Substitutions at the interface between a minibinder and an excisionase-family DNA-binding domain

The starting design is a 78-residue, three-helix minibinder set against an excisionase-family DNA-binding domain protein from Chloroflexus. All structures and effects described here are computed, and none is measured.

Target sequence: MARREGINPDAVYSREEVARLLGVSLSTVKRLISSGQLAASRPAGLRRVFIRGASILQMLETTQINEAHHD

Starting design: PPLTLPQYLEARELVEGYVRNRREHPEAYAEQDEENRRRYEAGEAEDEDNADAVTVEELGRTIERQGRELARALAAAQ

Structure prediction before any mutation:
């Protein structure tokens, strides 16, 4: 996995890569997408779900502001 | 049917960003790419929608084809 500051807002990741970056399961990533917490794109004509790095960073910023990190 | 211009531009941008990140950081993705290739060849998709079964080469070919189809449609409309 890339370092903490390794999320590039201009990069594009797969769902599996996001799971690795965040240290969560793929199922968790799927739930974040379906709940609207993580913006994802499935462009017309392609069979792949993409997540922009900027979307990951935005979600992390919102989560940090609204909740203390704990699990 | 051909994509609209906005649809094509979005798809192309996403694919280029995905490919560029792998090209610029090969060591960061080498193990993941090898594992994904092994799973693909064995028929083991990780998710149910099979979104990850499409290879980087297939994504590239699809974007090129869609660009040509869109260019043809735009030329025919002029």
């Amino acid at each position: 996995m890339a370092r903490r500051e390794g999320i590039n807002p201009d990069a594009v990741y797969s769902r599996e890569e996001v799971a690795r970056l965040l240290g969560v399961s793929l199922s968790t990533v799927k739930r974040l997408i379906s709940s609207g917490q993580l913006a994802a794109s499935r462009p017309a004509g392609l069979r792949r779900v993409f997540i922009r790095g900027a979307s990951i960073l935005q979600m992390l910023e919102t989560t940090q502001i609204n909740e203390a990190h704990h699990d | 049917p051909p994509l609209t211009l906005p649809q094509y531009l979005e798809a192309r941008e996403l694919v280029e960003g995905y490919v560029r990140n792998r090209r610029e950081h090969p060591e960061a993705y080498a193990e993941q790419d090898e594992e994904n290739r092994r799973r693909y060849e064995a028929g083991e998709a990780e998710d149910e929608d099979n979104a990850d079964a499409v290879t980087v080469e297939e994504l590239g070919r699809t974007i090129e084809r869609q660009g040509r189809e869109l260019a043809r449609a735009l030329a025919a409309a002029q």

Helix 1 of the binder lays L14, V15 and Y18 on a largely nonpolar patch formed by target V12, Y13, P43 and F50. Helix 3 covers target G45 and L46, while helix 2 and the following loop face charged target residues, including R15, E17 and R20. Each variant is compared with the incumbent, the best design so far. Substitutions are always in the binder, and target residues are identified as such.

1. Y18D/L59N is strongly disfavored by the calculation. In the incumbent, Y18 rests on target V12, Y13, R48 and F50, and L59 in helix 3 also meets target R48 and F50. The variant cannot be placed reliably, plausibly because small polar groups cover this patch poorly.

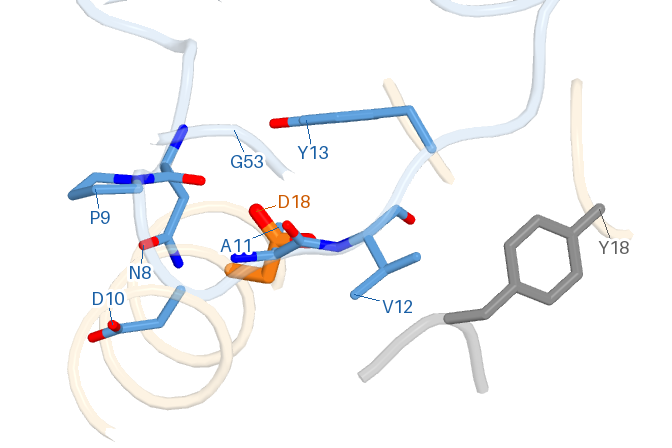
Y18D, laid onto the earlier design's pose near target A11, V12 and Y13, with the old side chain gray, the new one orange and target residues blue. In every panel, a dashed line is a polar contact in that particular model; only those that persist from model to model count as bonds in the text.

2. With L14A/Q32L, predicted affinity decreases sharply, and again the binding mode is uncertain. Alanine lacks the bulk with which L14 reaches target V12, P43, F50 and R52, and leucine cannot reproduce the hydrogen bond from Q32 to target E17. Either loss could be responsible.

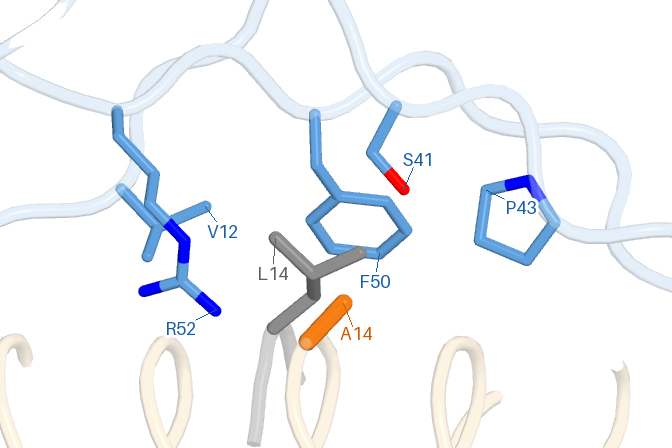
L14A beside target V12, P43, F50 and R52.

3. Y18M/Q32H is expected to be a weaker binder. Methionine still lies on target V12, Y13 and F50 but gives up the hydrogen bond to target R48. H32 shifts toward target E16 and R20, leaving target E17. Nonpolar contact alone appears not to replace these polar links.

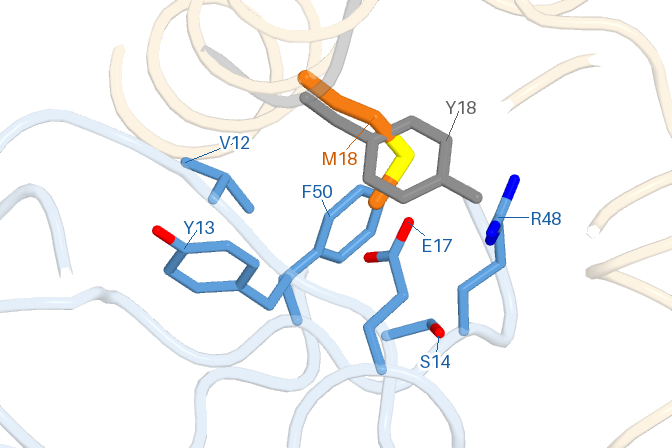
Y18M with target V12, Y13, R48 and F50.

4. For A51Y/Q66L, the modelled interaction gets stronger. Loop residue A51 only grazes the target, whereas tyrosine lies against target R47 and hydrogen-bonds to it, and its backbone bonds to target R48. In helix 3, L66 trades a hydrogen bond to the backbone of target G45 for nonpolar contact there. The two contributions cannot be separated, and both substitutions are carried forward.

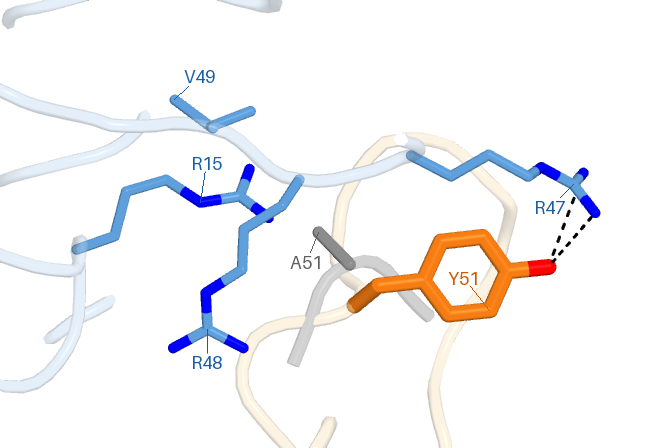
A51Y next to target R47 and R48.

5. N36K/Y51W leaves predicted affinity essentially unchanged, so the incumbent stays. Tryptophan spreads over target R42, R47 and R48 but lacks the hydrogen bonds of Y51. In helix 2, K36 gains a salt bridge to target E17 while approaching the like charge of target R48. Gains and losses may cancel.

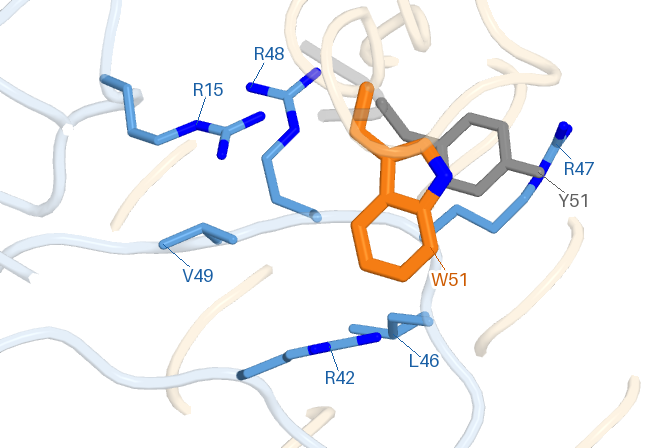
Y51W among target R42, R47 and R48.

6. G17T/R22H is expected to enhance affinity. Threonine gives helix 1 a side chain that reaches target A11 and V12, which probably extends the buried surface. H22 replaces the salt bridge to target E17 with a hydrogen bond, and binder Y18 now bonds to that glutamate too. This variant becomes the incumbent.

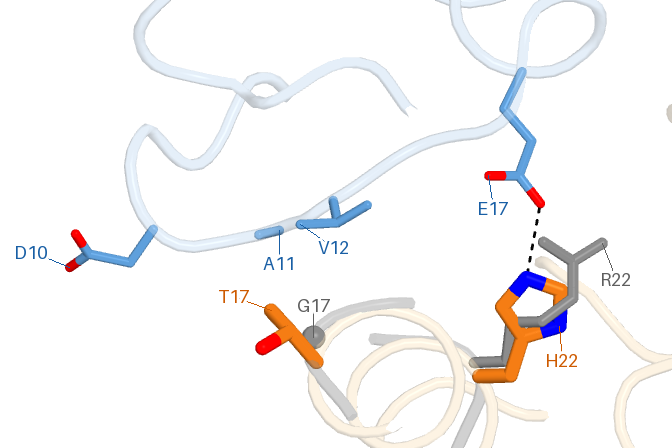
G17T and R22H with target A11, V12 and E17.

7. Under Y18L/H22N, the modelled interaction gets much weaker. Leucine touches only target V12 and R48, abandoning target Y13 and F50, and N22 makes no lasting contact. Binder Y29 and Q32 also lose links to target E17, suggesting that the polar cluster around it comes apart.

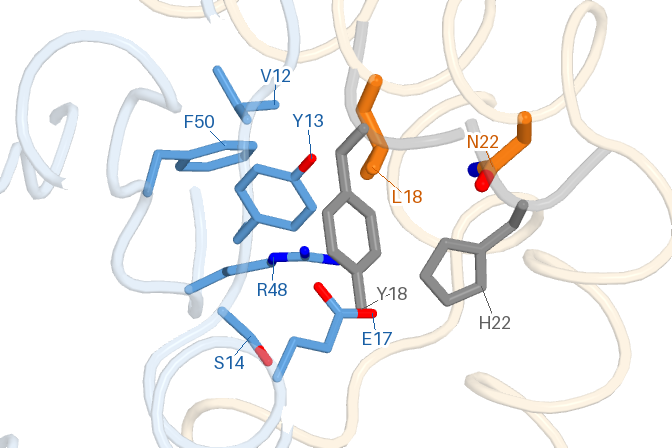
Y18L and H22N near target V12, Y13, E17 and F50.

8. Predicted affinity increases with D47S/V54T, and both loop substitutions are retained. By this stage D47 has no persistent target contact, nor does the serine replacing it, and T54 keeps the backbone hydrogen bond of V54 to target R48. Binder Y18 gains contact with that arginine, but other contacts lapse, so the improvement has no clear explanation.

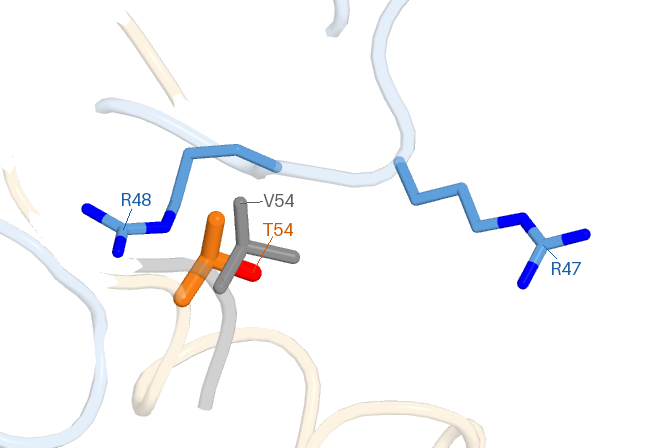
V54T alongside target R47 and R48.

9. L3S/Q32N is expected to reduce affinity greatly. Near the binder's N-terminus, serine gives up the contact of L3 with target A44. Asparagine, a methylene shorter than glutamine, still bonds to target E17 but no longer to target R20. Reach may matter at both positions.

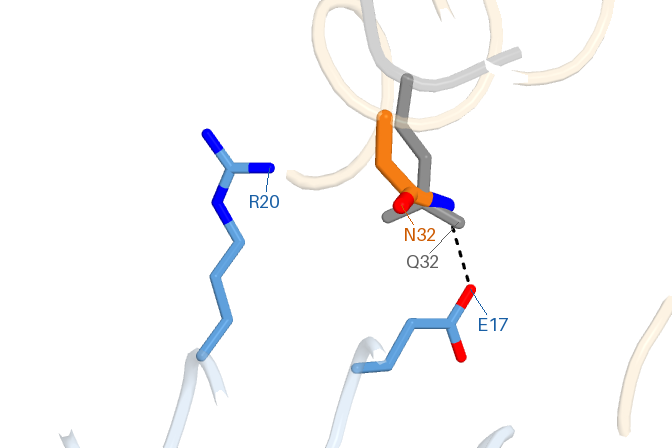
Q32N facing target E17 and R20.

10. V19A/V56P is favored by the calculation and becomes the incumbent. Neither position contacts the target steadily before or after, so the effect is presumably indirect; proline at the start of helix 3 might steady the preceding loop. In that loop, E48 gains a salt bridge to target K30 and D52 one to target R48, although binder Y18 and Y51 lose hydrogen bonds to the latter.

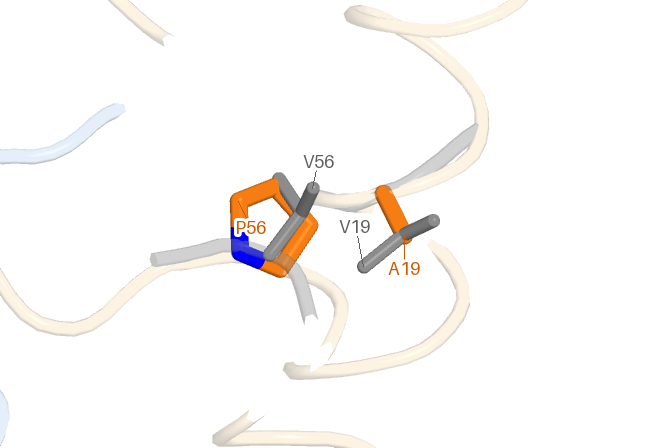
V19A and V56P, with no target residue close enough to be drawn.

11. N36F/Y51F is expected to be a far weaker binder. F36 settles against target E16, an unpromising partner for a nonpolar ring. F51, lacking the hydroxyl, loses the contact of Y51 with target R47, and binder E48 releases target R15. The loop seems to be displaced, though either substitution could cause this.

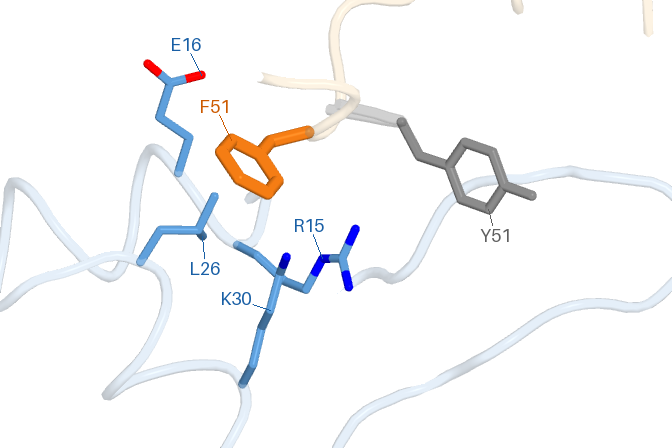
Y51F, with the old binder laid onto the new pose, near target R15, E16, L26 and K30.

12. The calculation strongly disfavors I63T/L66V. In helix 3, I63 rests on target L46 and L66 on target G45, whereas their smaller replacements scarcely reach them. This target loop apparently needs long nonpolar side chains to cover it.

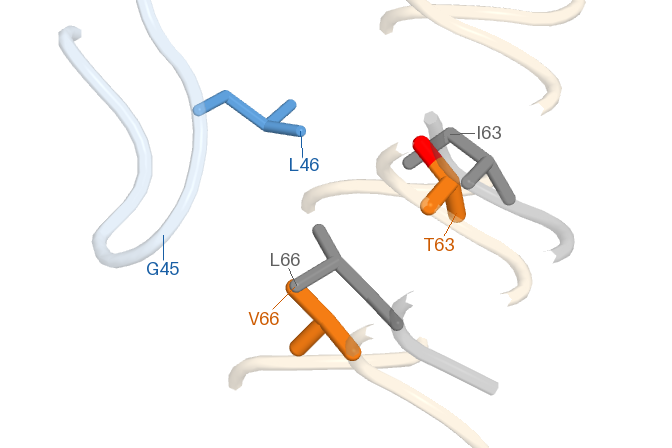
I63T and L66V opposite target G45 and L46.

13. A11V/D52E brings a large decrease in predicted affinity. Binder V11 keeps the contacts of alanine with target P43 and L46. D52 bridges target R15 and R48 and bonds to the backbone of target E16, but glutamate engages only target R15, which binder E48 now releases. The longer acid probably fits this site poorly, although crowding by valine cannot be excluded.

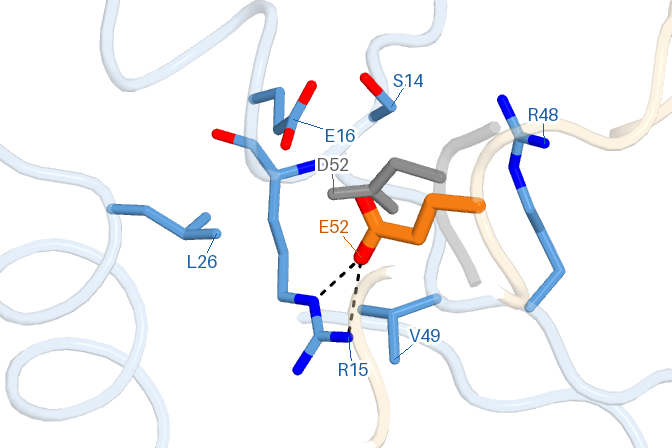
D52E with target S14, R15, E16 and R48.

14. The modelled interaction gets far weaker with V15E/E48A. In helix 1, a charged side chain replaces the valine on target F50 and hardly meets the ring. In the loop, alanine forfeits the salt bridges of E48 to target R15 and K30. Both nonpolar packing and charge pairing thus appear to suffer.

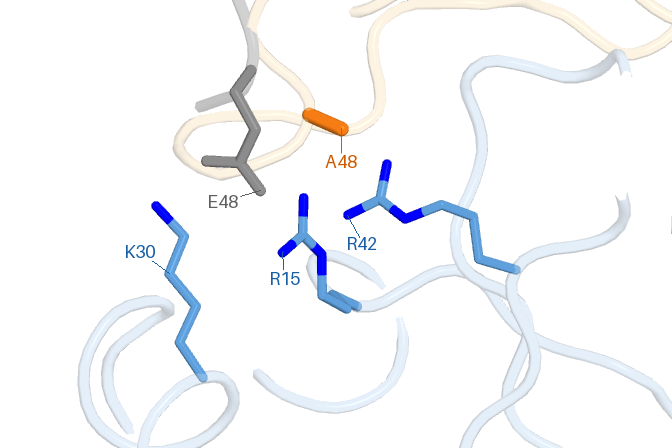
E48A near target R15, K30 and R42.

15. T17V/Y18T is expected to reduce affinity sharply. Valine preserves the contacts of T17 with target A11 and V12. T18, however, only brushes target V12, R48 and F50, and binder L14 and V15 lose packing as well. Loss of the ring is the likelier cause.

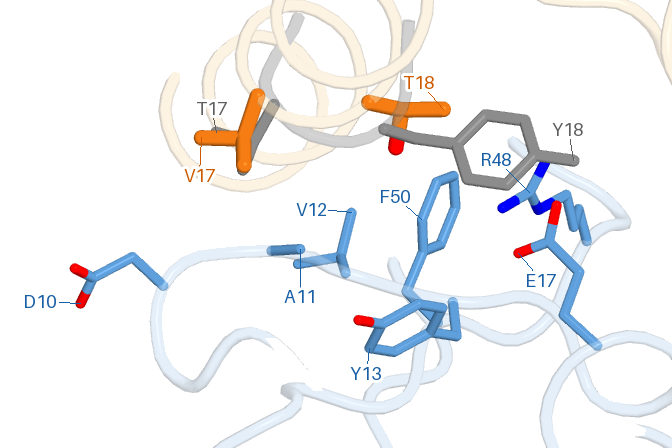
T17V and Y18T with target A11, V12, R48 and F50.

16. Y18H/E46D is disfavored by the calculation. Histidine retains contact with target V12, Y13 and F50 and the hydrogen bond to target E17, but misses target S14 and R48. In the loop, the shorter D46 loses the salt bridge of E46 to target R47. The decline is milder than with aspartate, leucine or threonine at position 18, perhaps because a polar ring partly mimics tyrosine, though the accompanying substitutions differ.

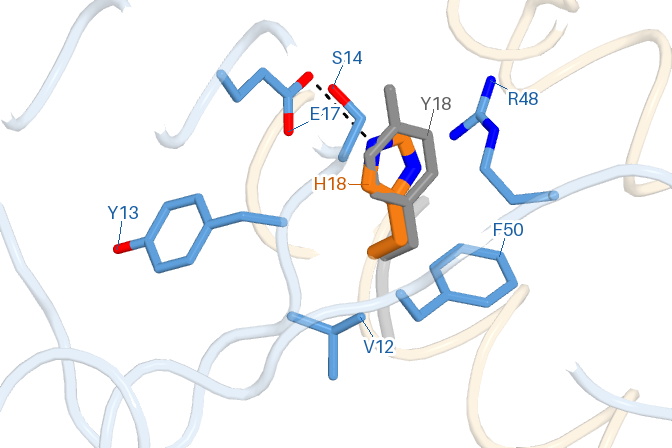
Y18H among target V12, Y13, E17 and F50.

The best design overall is variant 10, which carries G17T/V19A/R22H/D47S/A51Y/V54T/V56P/Q66L. It is predicted to bind much more strongly than the starting design, and its interface is modelled with confidence.

Final design: PPLTLPQYLEARELVETYARNHREHPEAYAEQDEENRRRYEAGEAESEDNYDATTPEELGRTIERLGRELARALAAAQ

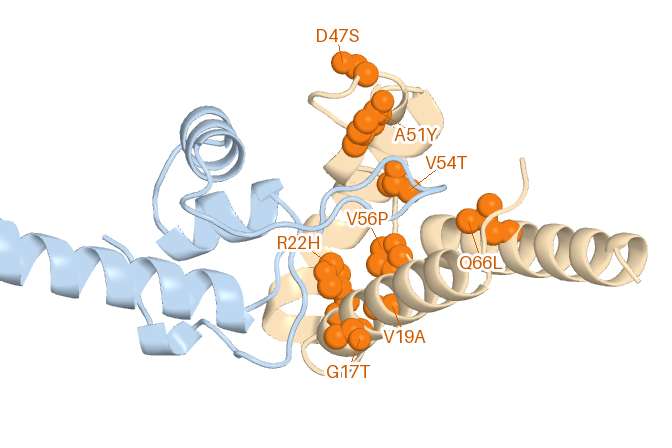
The whole final complex, with the target pale blue, the binder pale orange and side chains that differ from the start as orange spheres.

Because the substitutions come in pairs, preferences at single positions remain inferences. The predictions favor a nonpolar core of binder L14 and V15 on the patch around target F50, completed by Y18, whose ring covers the patch while its hydroxyl reaches target E17. Beside this core, they favor T17 against target A11 and V12, hydrogen-bonding H22 and Q32 at target E17, and long aliphatic L3, L59, I63 and L66 along the target loop from A44 to R48.

Opposite target R15, K30, R47 and R48, the predictions favor acids of particular lengths, namely binder E46, E48 and D52, together with tyrosine or possibly tryptophan at position 51. They weigh against replacing Y18, shrinking the nonpolar side chains or making them polar, and removing or resizing these acids.